# A nanobody against diphthamide biosynthesis protein 3

The target is diphthamide biosynthesis protein 3 from Metakinetoplastina, possibly a single domain of it: MYEYEEVELDELTYDAENQRLQYPCPCGDLFEMLLDDLLNGKDIAQCPTCSLTVKVLYTSDARLAFLAKHNIAGTPIEAATEVIAA

The starting nanobody is: QVQLVESGGGSVQAGGSLRLSCAASGSISDFLLAAWFRQAPGKGREGVAVIYLQTYYADAVKGRFTISQDNAKNTLYLQMNSLKPEDTAMYYCAASDSMSLRLELFSEEQYKYWGQGTQVTVSS

Folding the sequences together gives this model.
């Protein structure tokens, strides 16, 4: 695999339907990285068609900002009892 | 490797307040998730409060407890006000640097790192 470019996380677009991050590949396809990979600290997006990759650069704060920007919410909280207002 | 150590537990009368602290050996700013759990005698461990992009609370503690973090002190806090006898439990700090979208934020399995707990006892 050949590293084509290093890109900042906020330069990738988010495909919510397939839960993937994407960036244009010079071959005409898209570099792709799973959201699950980002959530587990991975930093490589691969082109499914050619041997090129991009390294996705981010800090922990940039990852949180990306998650907030795209509304990557956790599973809703379930509670059995209503809280009485203070 | 991350270590979490809770402190600030103790005995207090109903209606009183306590502030729990959780000191982390790694940088707390690297966590995606941080939380407080509690376990009352004879019961399972339950989630109390979570911080992820925003704060979340169990219904039983909403309006009375506040989770916060201080990245400069590398510490997670739980401010507990208007304490009730039913809040008596061992309180645990938990955190993770990864997240599964299939797990609830209040699920124990969501969290990689755990403290040993601090006892809170609320007498009537």
């Amino acid at each position: 695999m050949y590293e084509y470019e290093e890109v900042e996380l906020d330069e990738l677009t988010y495909d919510a339907e397939n839960q993937r991050l994407q960036y244009p590949c010079p071959c005409g396809d898209l570099f792709e990285m799973l959201l699950d990979d980002l959530l587990n600290g991975k930093d490589i997006a691969q082109c499914p068609t050619c041997s090129l990759t991009v390294k996705v650069l981010y800090t922990s704060d940039a990852r949180l900002a990306f998650l907030a920007k795209h509304n990557i919410a956790g599973t809703p909280i379930e509670a059995a009892t209503e809280v009485i207002a203070a | 490797q991350v270590q979490l150590v809770e402190s600030g537990g103790g005995s207090v009368q109903a209606g009183g307040s306590l502030r729990l602290s959780c000191a982390a050996s790694g940088s707390i700013s690297d966590f995606l998730l941080a939380a407080w759990f509690r376990q009352a005698p004879g019961k399972g461990r339950e989630g109390v409060a979570v911080i992820y992009l925003q704060t979340y609370y169990a219904d039983a503690v909403k309006g009375r407890f506040t989770i916060s973090q201080d990245n400069a002190k590398n510490t997670l806090y739980l401010q507990m006000n208007s304490l009730k006898p039913e809040d008596t439990a061992m309180y645990y700090c938990a955190a993770s640097d990864s997240m599964s979208l299939r797990l609830e934020l209040f699920s124990e399995e969501q969290y990689k790192y755990w403290g040993q707990g601090t006892q809170v006892t609320v007498s009537s």

The site combines helical surface, around target Leu39 and from Ser60 to Ala68, with a loop beginning at Ile72. The binder's CDR1 meets the helices, while CDR2 and CDR3 touch both helices and loop. Numbering is sequential along each chain and follows no antibody scheme.

Every structure here is a prediction, and every effect on binding is computed from those structures, not measured. Each trial edits the best design so far, called the incumbent, and is compared with it.

## Y56V and M99F

What happens with Y56V in CDR2 and M99F in CDR3?

Predicted binding is much weaker, so the starting design remains the incumbent. In that design, binder Tyr56 rests on target Ile77 and binder Met99 on target Leu39. Valine shortens the reach of one, and phenylalanine replaces the other's flexible chain with a rigid ring. Either could spoil the fit, but the variant has no reliable placement to inspect.

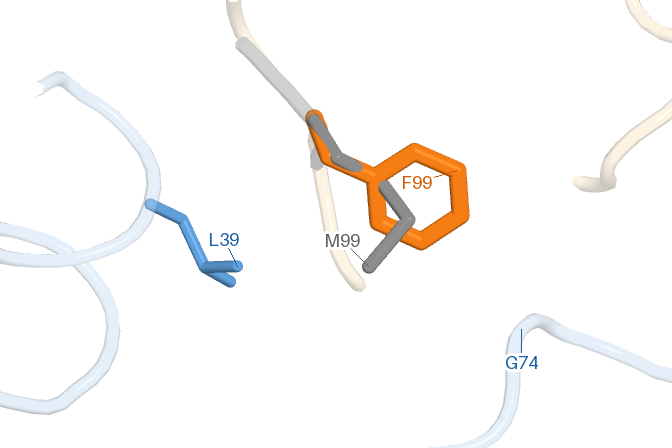
M99F near target Leu39 and Gly74, with the variant laid onto the earlier pose; close-ups show the old side chain gray, the new one orange and target residues blue. Dashes in these pictures mark polar contacts in a single prediction; some don't hold up in repeat predictions, and the text doesn't count them.

## S29D and L101V

How does the binder fare with S29D in CDR1 and L101V in CDR3?

Computed binding drops sharply, and neither edit is kept. Binder Ser29 only grazes target Ser60, whereas Leu101 lies against target Leu35 and Leu39 and hydrogen-bonds to Thr75 through its backbone. Valine may be too short to reach those leucines, though the added charge could also matter. The variant's pose is too uncertain to tell.

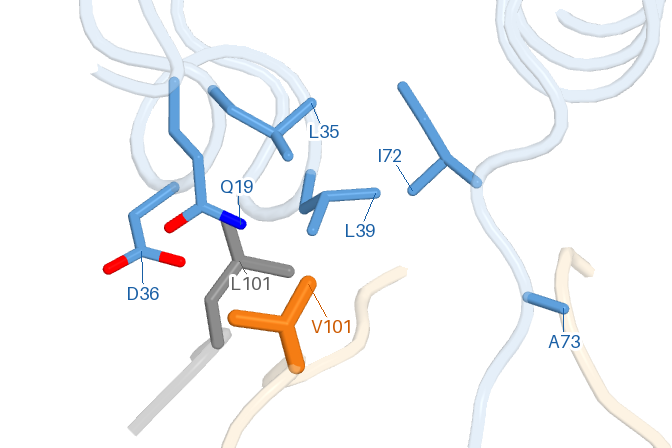
L101V beside target Gln19, Leu35, Asp36 and Leu39.

## D59S and F106S

What comes of placing serines in CDR2 and CDR3 with D59S and F106S?

Predicted binding is stronger, and this becomes the incumbent. Neither binder Asp59 nor Phe106 holds a steady contact beforehand. Afterward the pose shifts and Ser106 settles against target Ile77, while Ser59 still makes no lasting contact. Losing the ring may let CDR3 approach the loop, and losing the charge may ease repulsion from target Glu78.

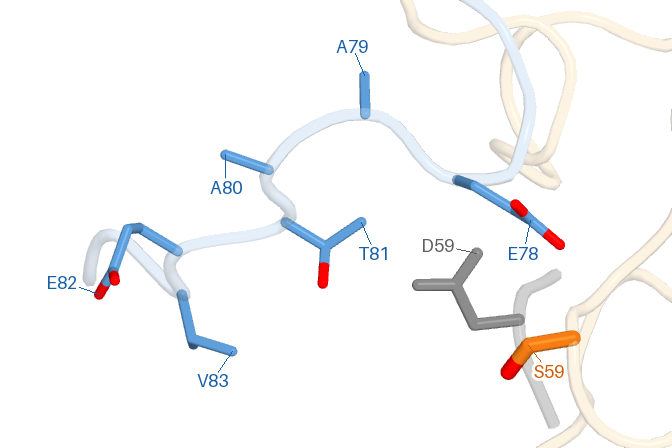
D59S beside the target stretch from Glu78 to Val83.

## S59D and S106Y

And if S59D restores the aspartate while S106Y brings in another ring?

Computed binding goes down, so both serines stay. The pose moves again, binder Tyr106 lacks the contact Ser106 has with target Ile77, and position 59 remains unengaged. This mirrors the previous trial without separating the effects of charge and bulk.

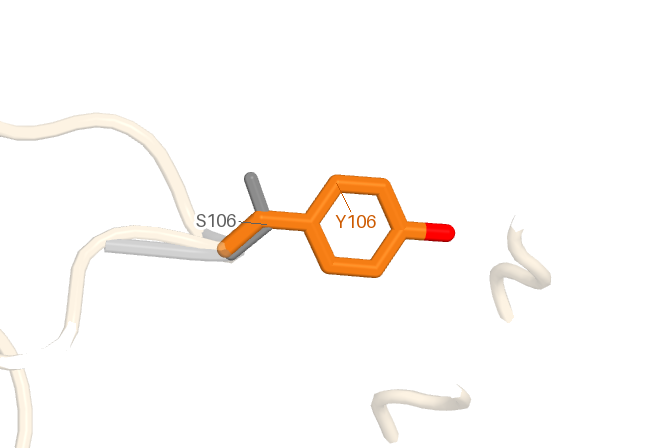
S106Y, with the old binder laid onto the new pose and no target residue close enough to be drawn.

## Y52T and L101S

What follows from the smaller side chains of Y52T in CDR2 and L101S in CDR3?

Predicted binding is far weaker, and the incumbent stands. Its Tyr52 hydrogen-bonds to the backbone of target Ile72 and leans on Ala73, while its Leu101 touches target Leu39. The short, polar replacements probably cannot span those gaps, although no dependable pose emerges to check this.

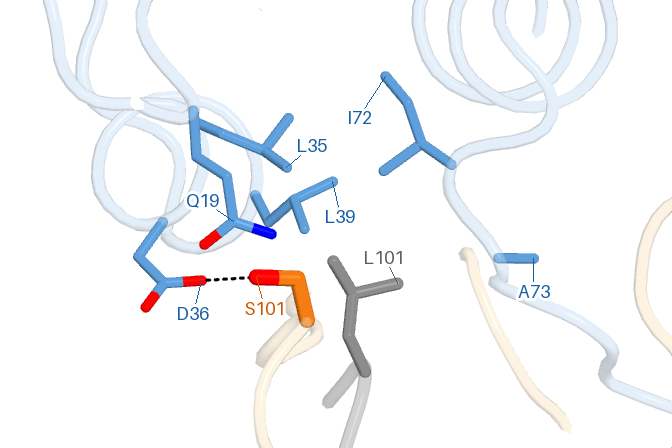
L101S among target Leu35, Asp36, Leu39 and Ile72.

## L101R and S106G

How do L101R and S106G, both in CDR3, affect the complex?

Computed binding goes up, and both edits are carried forward. Where binder Leu101 touches only target Leu39, Arg101 lies along Leu35 and Leu39, hydrogen-bonds to Gln19 and forms a salt bridge with Asp36. Arginine plausibly suits this patch because its hydrocarbon stem covers the leucines while its charged tip reaches polar partners.

Gly106 merely brushes target Ile77, where serine packed against it. Elsewhere, binder Ser59 gains a hydrogen bond to target Glu78, Tyr52 and Met99 meet target Gly74, and Leu32 leaves target Arg63. Arginine is the likelier source of the gain, but it is not tested alone.

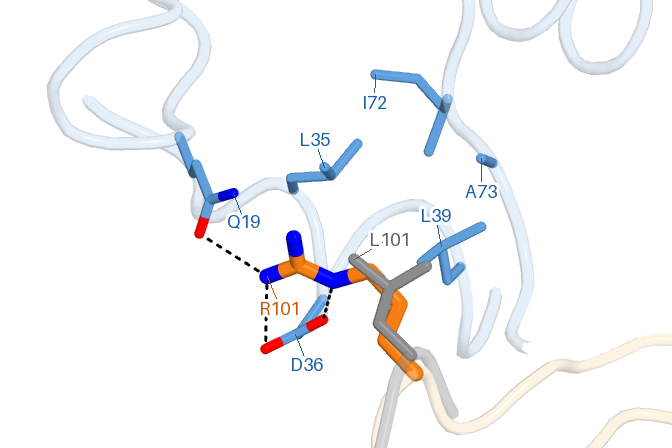
L101R with target Gln19, Leu35, Asp36 and Leu39.

## M99Y and E104A

What is the effect of M99Y and E104A in CDR3?

Predicted binding is weaker, and the pair is dropped. Binder Met99 touches target Leu39 and Gly74 and shares a backbone hydrogen bond with Leu39. Tyr99 instead packs on Leu39 and Thr75 and hydrogen-bonds to Asn40 and Thr75. Ala104 only skims the loop, where Glu104 rested on Thr75.

The pose shifts, giving binder Leu32, Tyr52 and Leu53 new contacts. However, Asp30 loses its hydrogen bond to target Ser60, and Leu32 leaves target Leu64 and Leu67. Those losses may outweigh the gains.

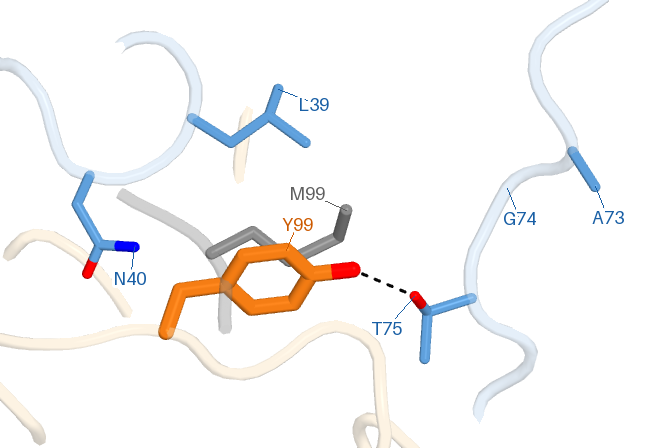
M99Y near target Leu39, Asn40, Gly74 and Thr75.

## Y56T and E104A

What if E104A is paired with Y56T in CDR2?

Computed binding rises, giving a new incumbent. Binder Tyr56, by now against target Pro76, becomes a threonine against Ile77. Ala104 again trades glutamate's packing on Thr75 for light touches along the loop. Binder Ala58 now meets target Glu78 and Gly106 forms a backbone hydrogen bond with Ile77, while Leu105 stops packing on Thr75.

Smaller side chains may let the loop lie closer. Since E104A appears in both this trial and the previous one, the different outcomes trace to its partner edits.

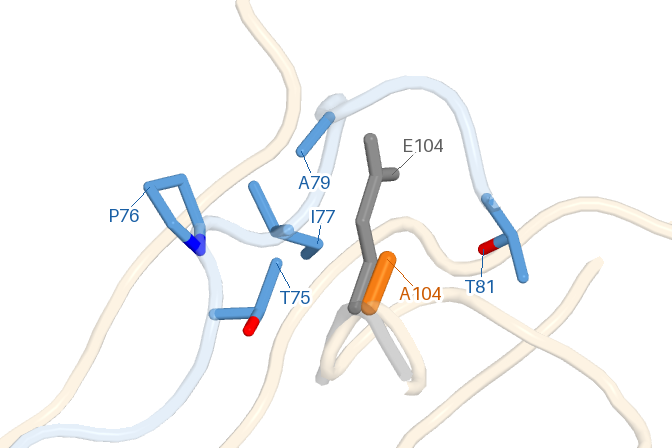
E104A along target Thr75, Pro76, Ile77, Ala79 and Thr81, with the old binder laid onto the new pose.

## R101L and L103Y

Where do R101L and L103Y take CDR3?

Predicted binding is much weaker, and both are discarded. Binder Leu101 keeps target Leu39 but loses arginine's links to Gln19, Leu35, Asp36 and Thr75. Position 103 hardly touches Thr75 as either leucine or tyrosine. Contacts made by binder Ala58, Met99 and Gly106 with the loop also disappear, suggesting that Arg101 helps seat the wider interface.

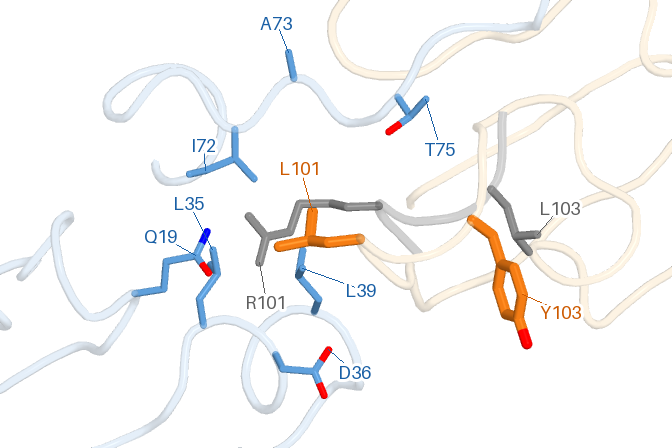
R101L and L103Y near target Gln19, Asp36, Leu39 and Thr75.

## L32N and L105V

What do L32N in CDR1 and L105V in CDR3 do?

Computed binding falls steeply, leaving the incumbent in place. Its Leu32 sits on target Leu64 and Leu67, a greasy surface ill suited to asparagine. Its Leu105 covers target Gly74 and pairs backbones with Thr75, an arrangement that valine's early branching might disturb. Both explanations are tentative, as the variant finds no convincing pose.

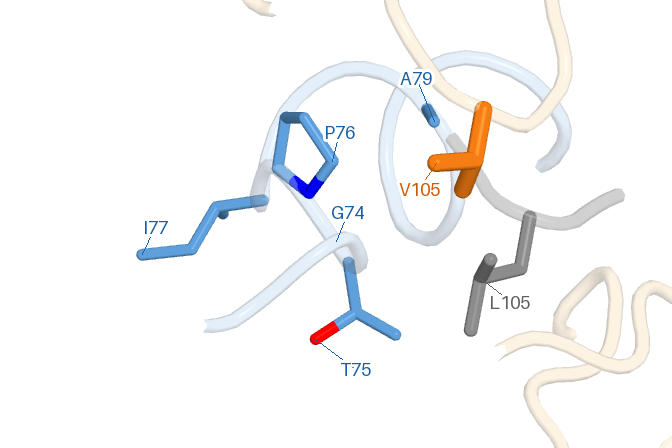
L105V beside the target loop from Gly74 to Ile77.

## M99Y and R101L

How do M99Y and R101L behave together?

Predicted binding is far weaker, and neither is retained. Binder Tyr99 preserves methionine's contacts and adds a hydrogen bond to the backbone of target Thr75, but Leu101 again holds only Leu39. Binder Leu105 regains packing on Thr75, while Leu32 slips off target Leu67. A second large decline involving R101L strengthens the case for arginine.

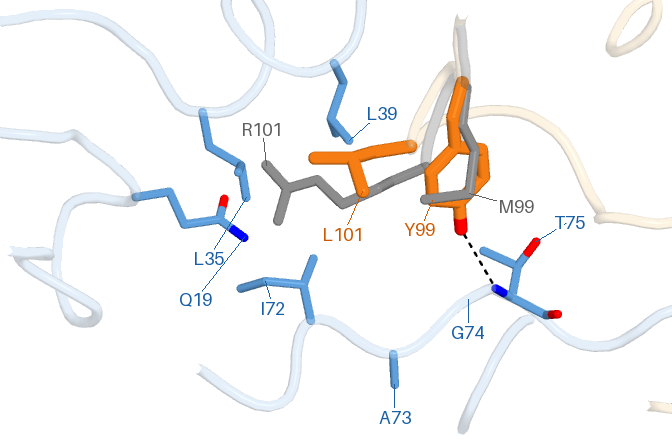
R101L and M99Y near target Gln19, Leu35, Leu39, Gly74 and Thr75.

## S98I and R101S

What results from S98I and R101S in CDR3?

Computed binding goes down a long way, so the incumbent holds. Binder position 98 touches target Asn40 as either serine or isoleucine. Ser101 hydrogen-bonds to Asp36 and keeps the backbone bond to Thr75, but gives up the salt bridge, Gln19 and both leucines. Binder Leu32 also loses target Leu67, and Met99 loses Gly74. Polarity without arginine's length and charge appears insufficient.

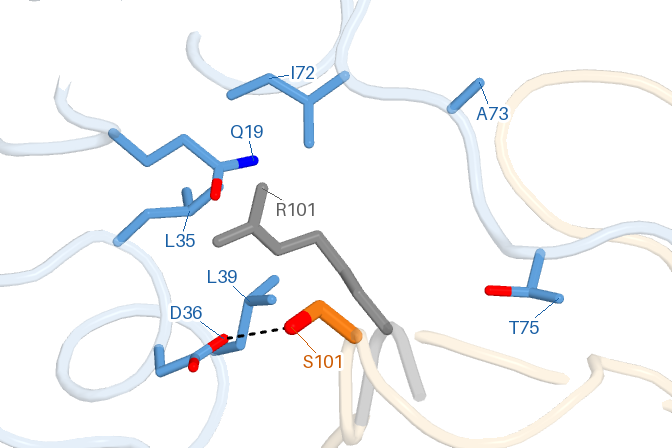
R101S facing target Gln19, Leu35, Asp36 and Leu39.

## V50I and D97M

What about V50I in CDR2 together with D97M in CDR3?

Predicted binding is much weaker, and the edits are set aside. Binder Val50 packs against target Ile77, and Asp97 accepts a hydrogen bond from target Arg63 through its backbone. Isoleucine might crowd the loop, and methionine removes a negative charge near that arginine. With no trustworthy pose, the cause stays open.

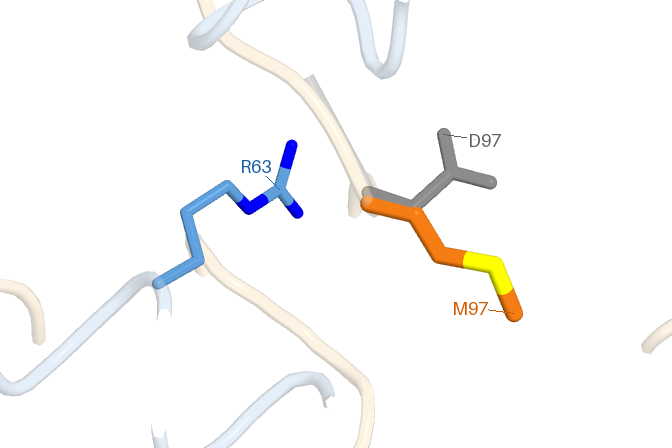
D97M near target Arg63, with the variant laid onto the earlier pose.

## L32F and L105F

How does the interface respond to the aromatic rings of L32F and L105F?

Computed binding plunges, and both leucines stay. Binder Phe32 keeps target Leu64 and Leu67 and adds Leu39 and Arg63. Phe105 keeps leucine's contacts and adds packing on Thr75 and Ile77. Binder Tyr52 trades target Gly74 for Leu67. These broader contacts do not explain the decline.

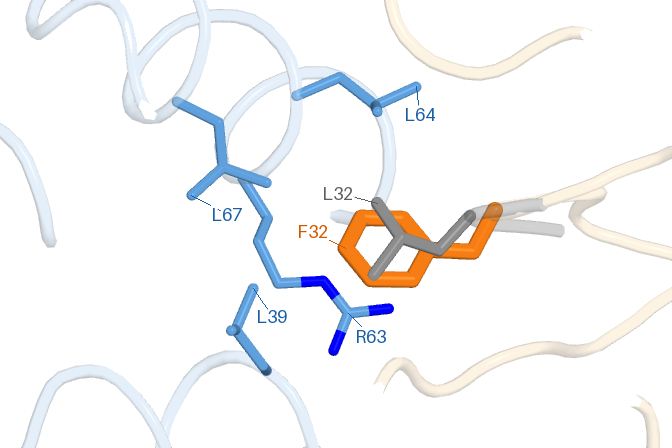
L32F among target Leu39, Arg63, Leu64 and Leu67.

## L53G and Y57N

What happens to CDR2 under L53G and Y57N?

Predicted binding is far weaker, and the incumbent is unchanged. Binder Leu53 covers target Leu67 and Ala68, while Tyr57 scarcely reaches Ile77. Glycine removes that hydrophobic cover and may loosen CDR2, though the tyrosine could matter for the nanobody's own structure. The variant cannot be placed with confidence.

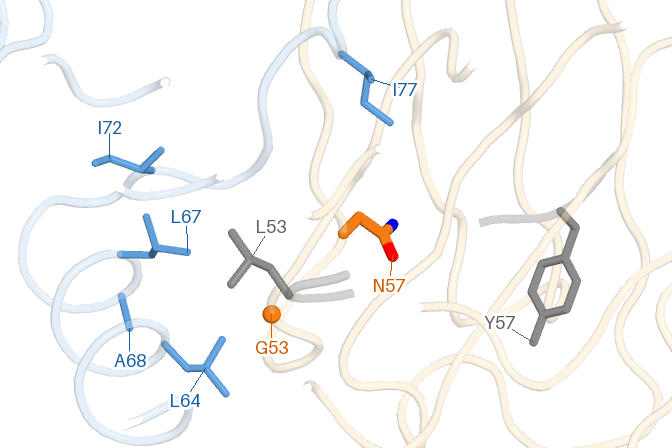
L53G and Y57N near target Leu64, Leu67, Ala68 and Ile77.

## S59D and A104D

What do the aspartates of S59D and A104D bring?

Computed binding goes down, and neither is adopted. Binder Ser59 hydrogen-bonds to target Glu78 through both backbone and side chain, whereas Asp59 makes no steady contact. Asp104 packs on Thr75, which alanine only brushes, but puts its negative charge near Glu78. Binder Leu105 gains packing on Thr75, yet Ala58 and Gly106 lose their loop contacts and Leu32 leaves target Leu67. Repulsion from Glu78 is a plausible cause.

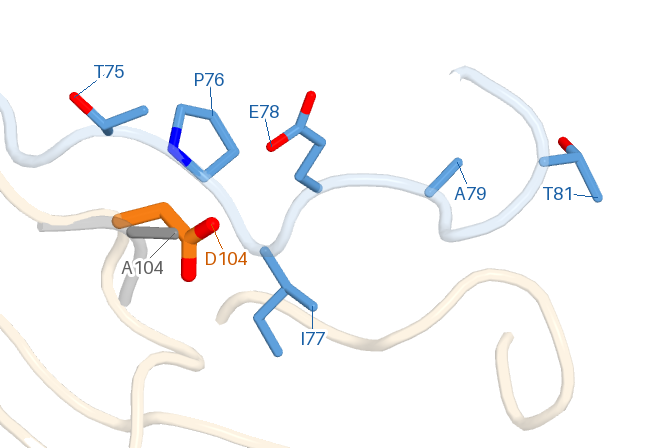
A104D beside target Thr75, Ile77 and Glu78.

## The resulting design

The best design overall comes from the Y56T and E104A trial: QVQLVESGGGSVQAGGSLRLSCAASGSISDFLLAAWFRQAPGKGREGVAVIYLQTTYASAVKGRFTISQDNAKNTLYLQMNSLKPEDTAMYYCAASDSMSRRLALGSEEQYKYWGQGTQVTVSS

It differs from the start by Y56T, D59S, L101R, E104A and F106G. Its predicted binding is much stronger, and its interface is modelled with confidence.

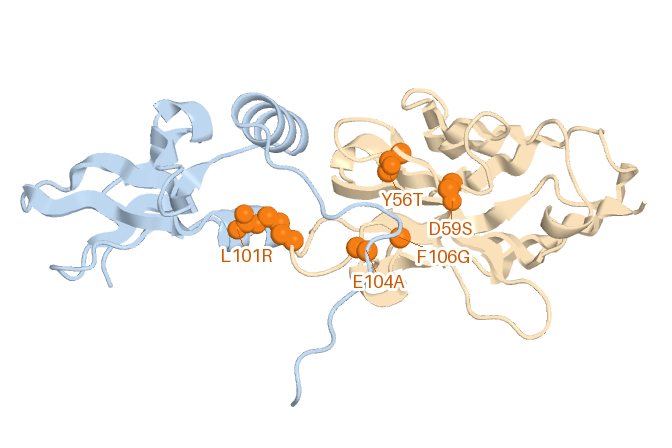
The whole final complex, with the target pale blue, the binder pale orange and side chains that differ from the start as orange spheres.

## What does this target want from a binder?

Because every trial combines edits, preferences at single positions are inferences. The predictions favor a long, positive side chain at binder position 101, where arginine covers target Leu35 and Leu39 and reaches Gln19 and Asp36.

On the helices, they favor moderately sized hydrophobic residues: binder Leu32 and Leu53 around target Leu67, and flexible Met99 on Leu39. Binder Asp30 and the backbone of Asp97 add hydrogen bonds to target Ser60 and Arg63.

Along the target loop, they favor keeping binder Tyr52 at Ile72 to Gly74, Leu105 at Gly74 and Thr75, and Val50 at Ile77. Small, uncharged residues at binder positions 56, 59, 104 and 106 appear to allow a close approach and hydrogen bonds to target Ile77 and Glu78.

They disfavor negative charge at binder positions 59 and 104, shortening Arg101, and stripping back the side chains at 32, 52 or 53. Designs with aromatic rings at 32, 99, 105 or 106 also fare worse in predicted binding, even when the ring touches more of the target.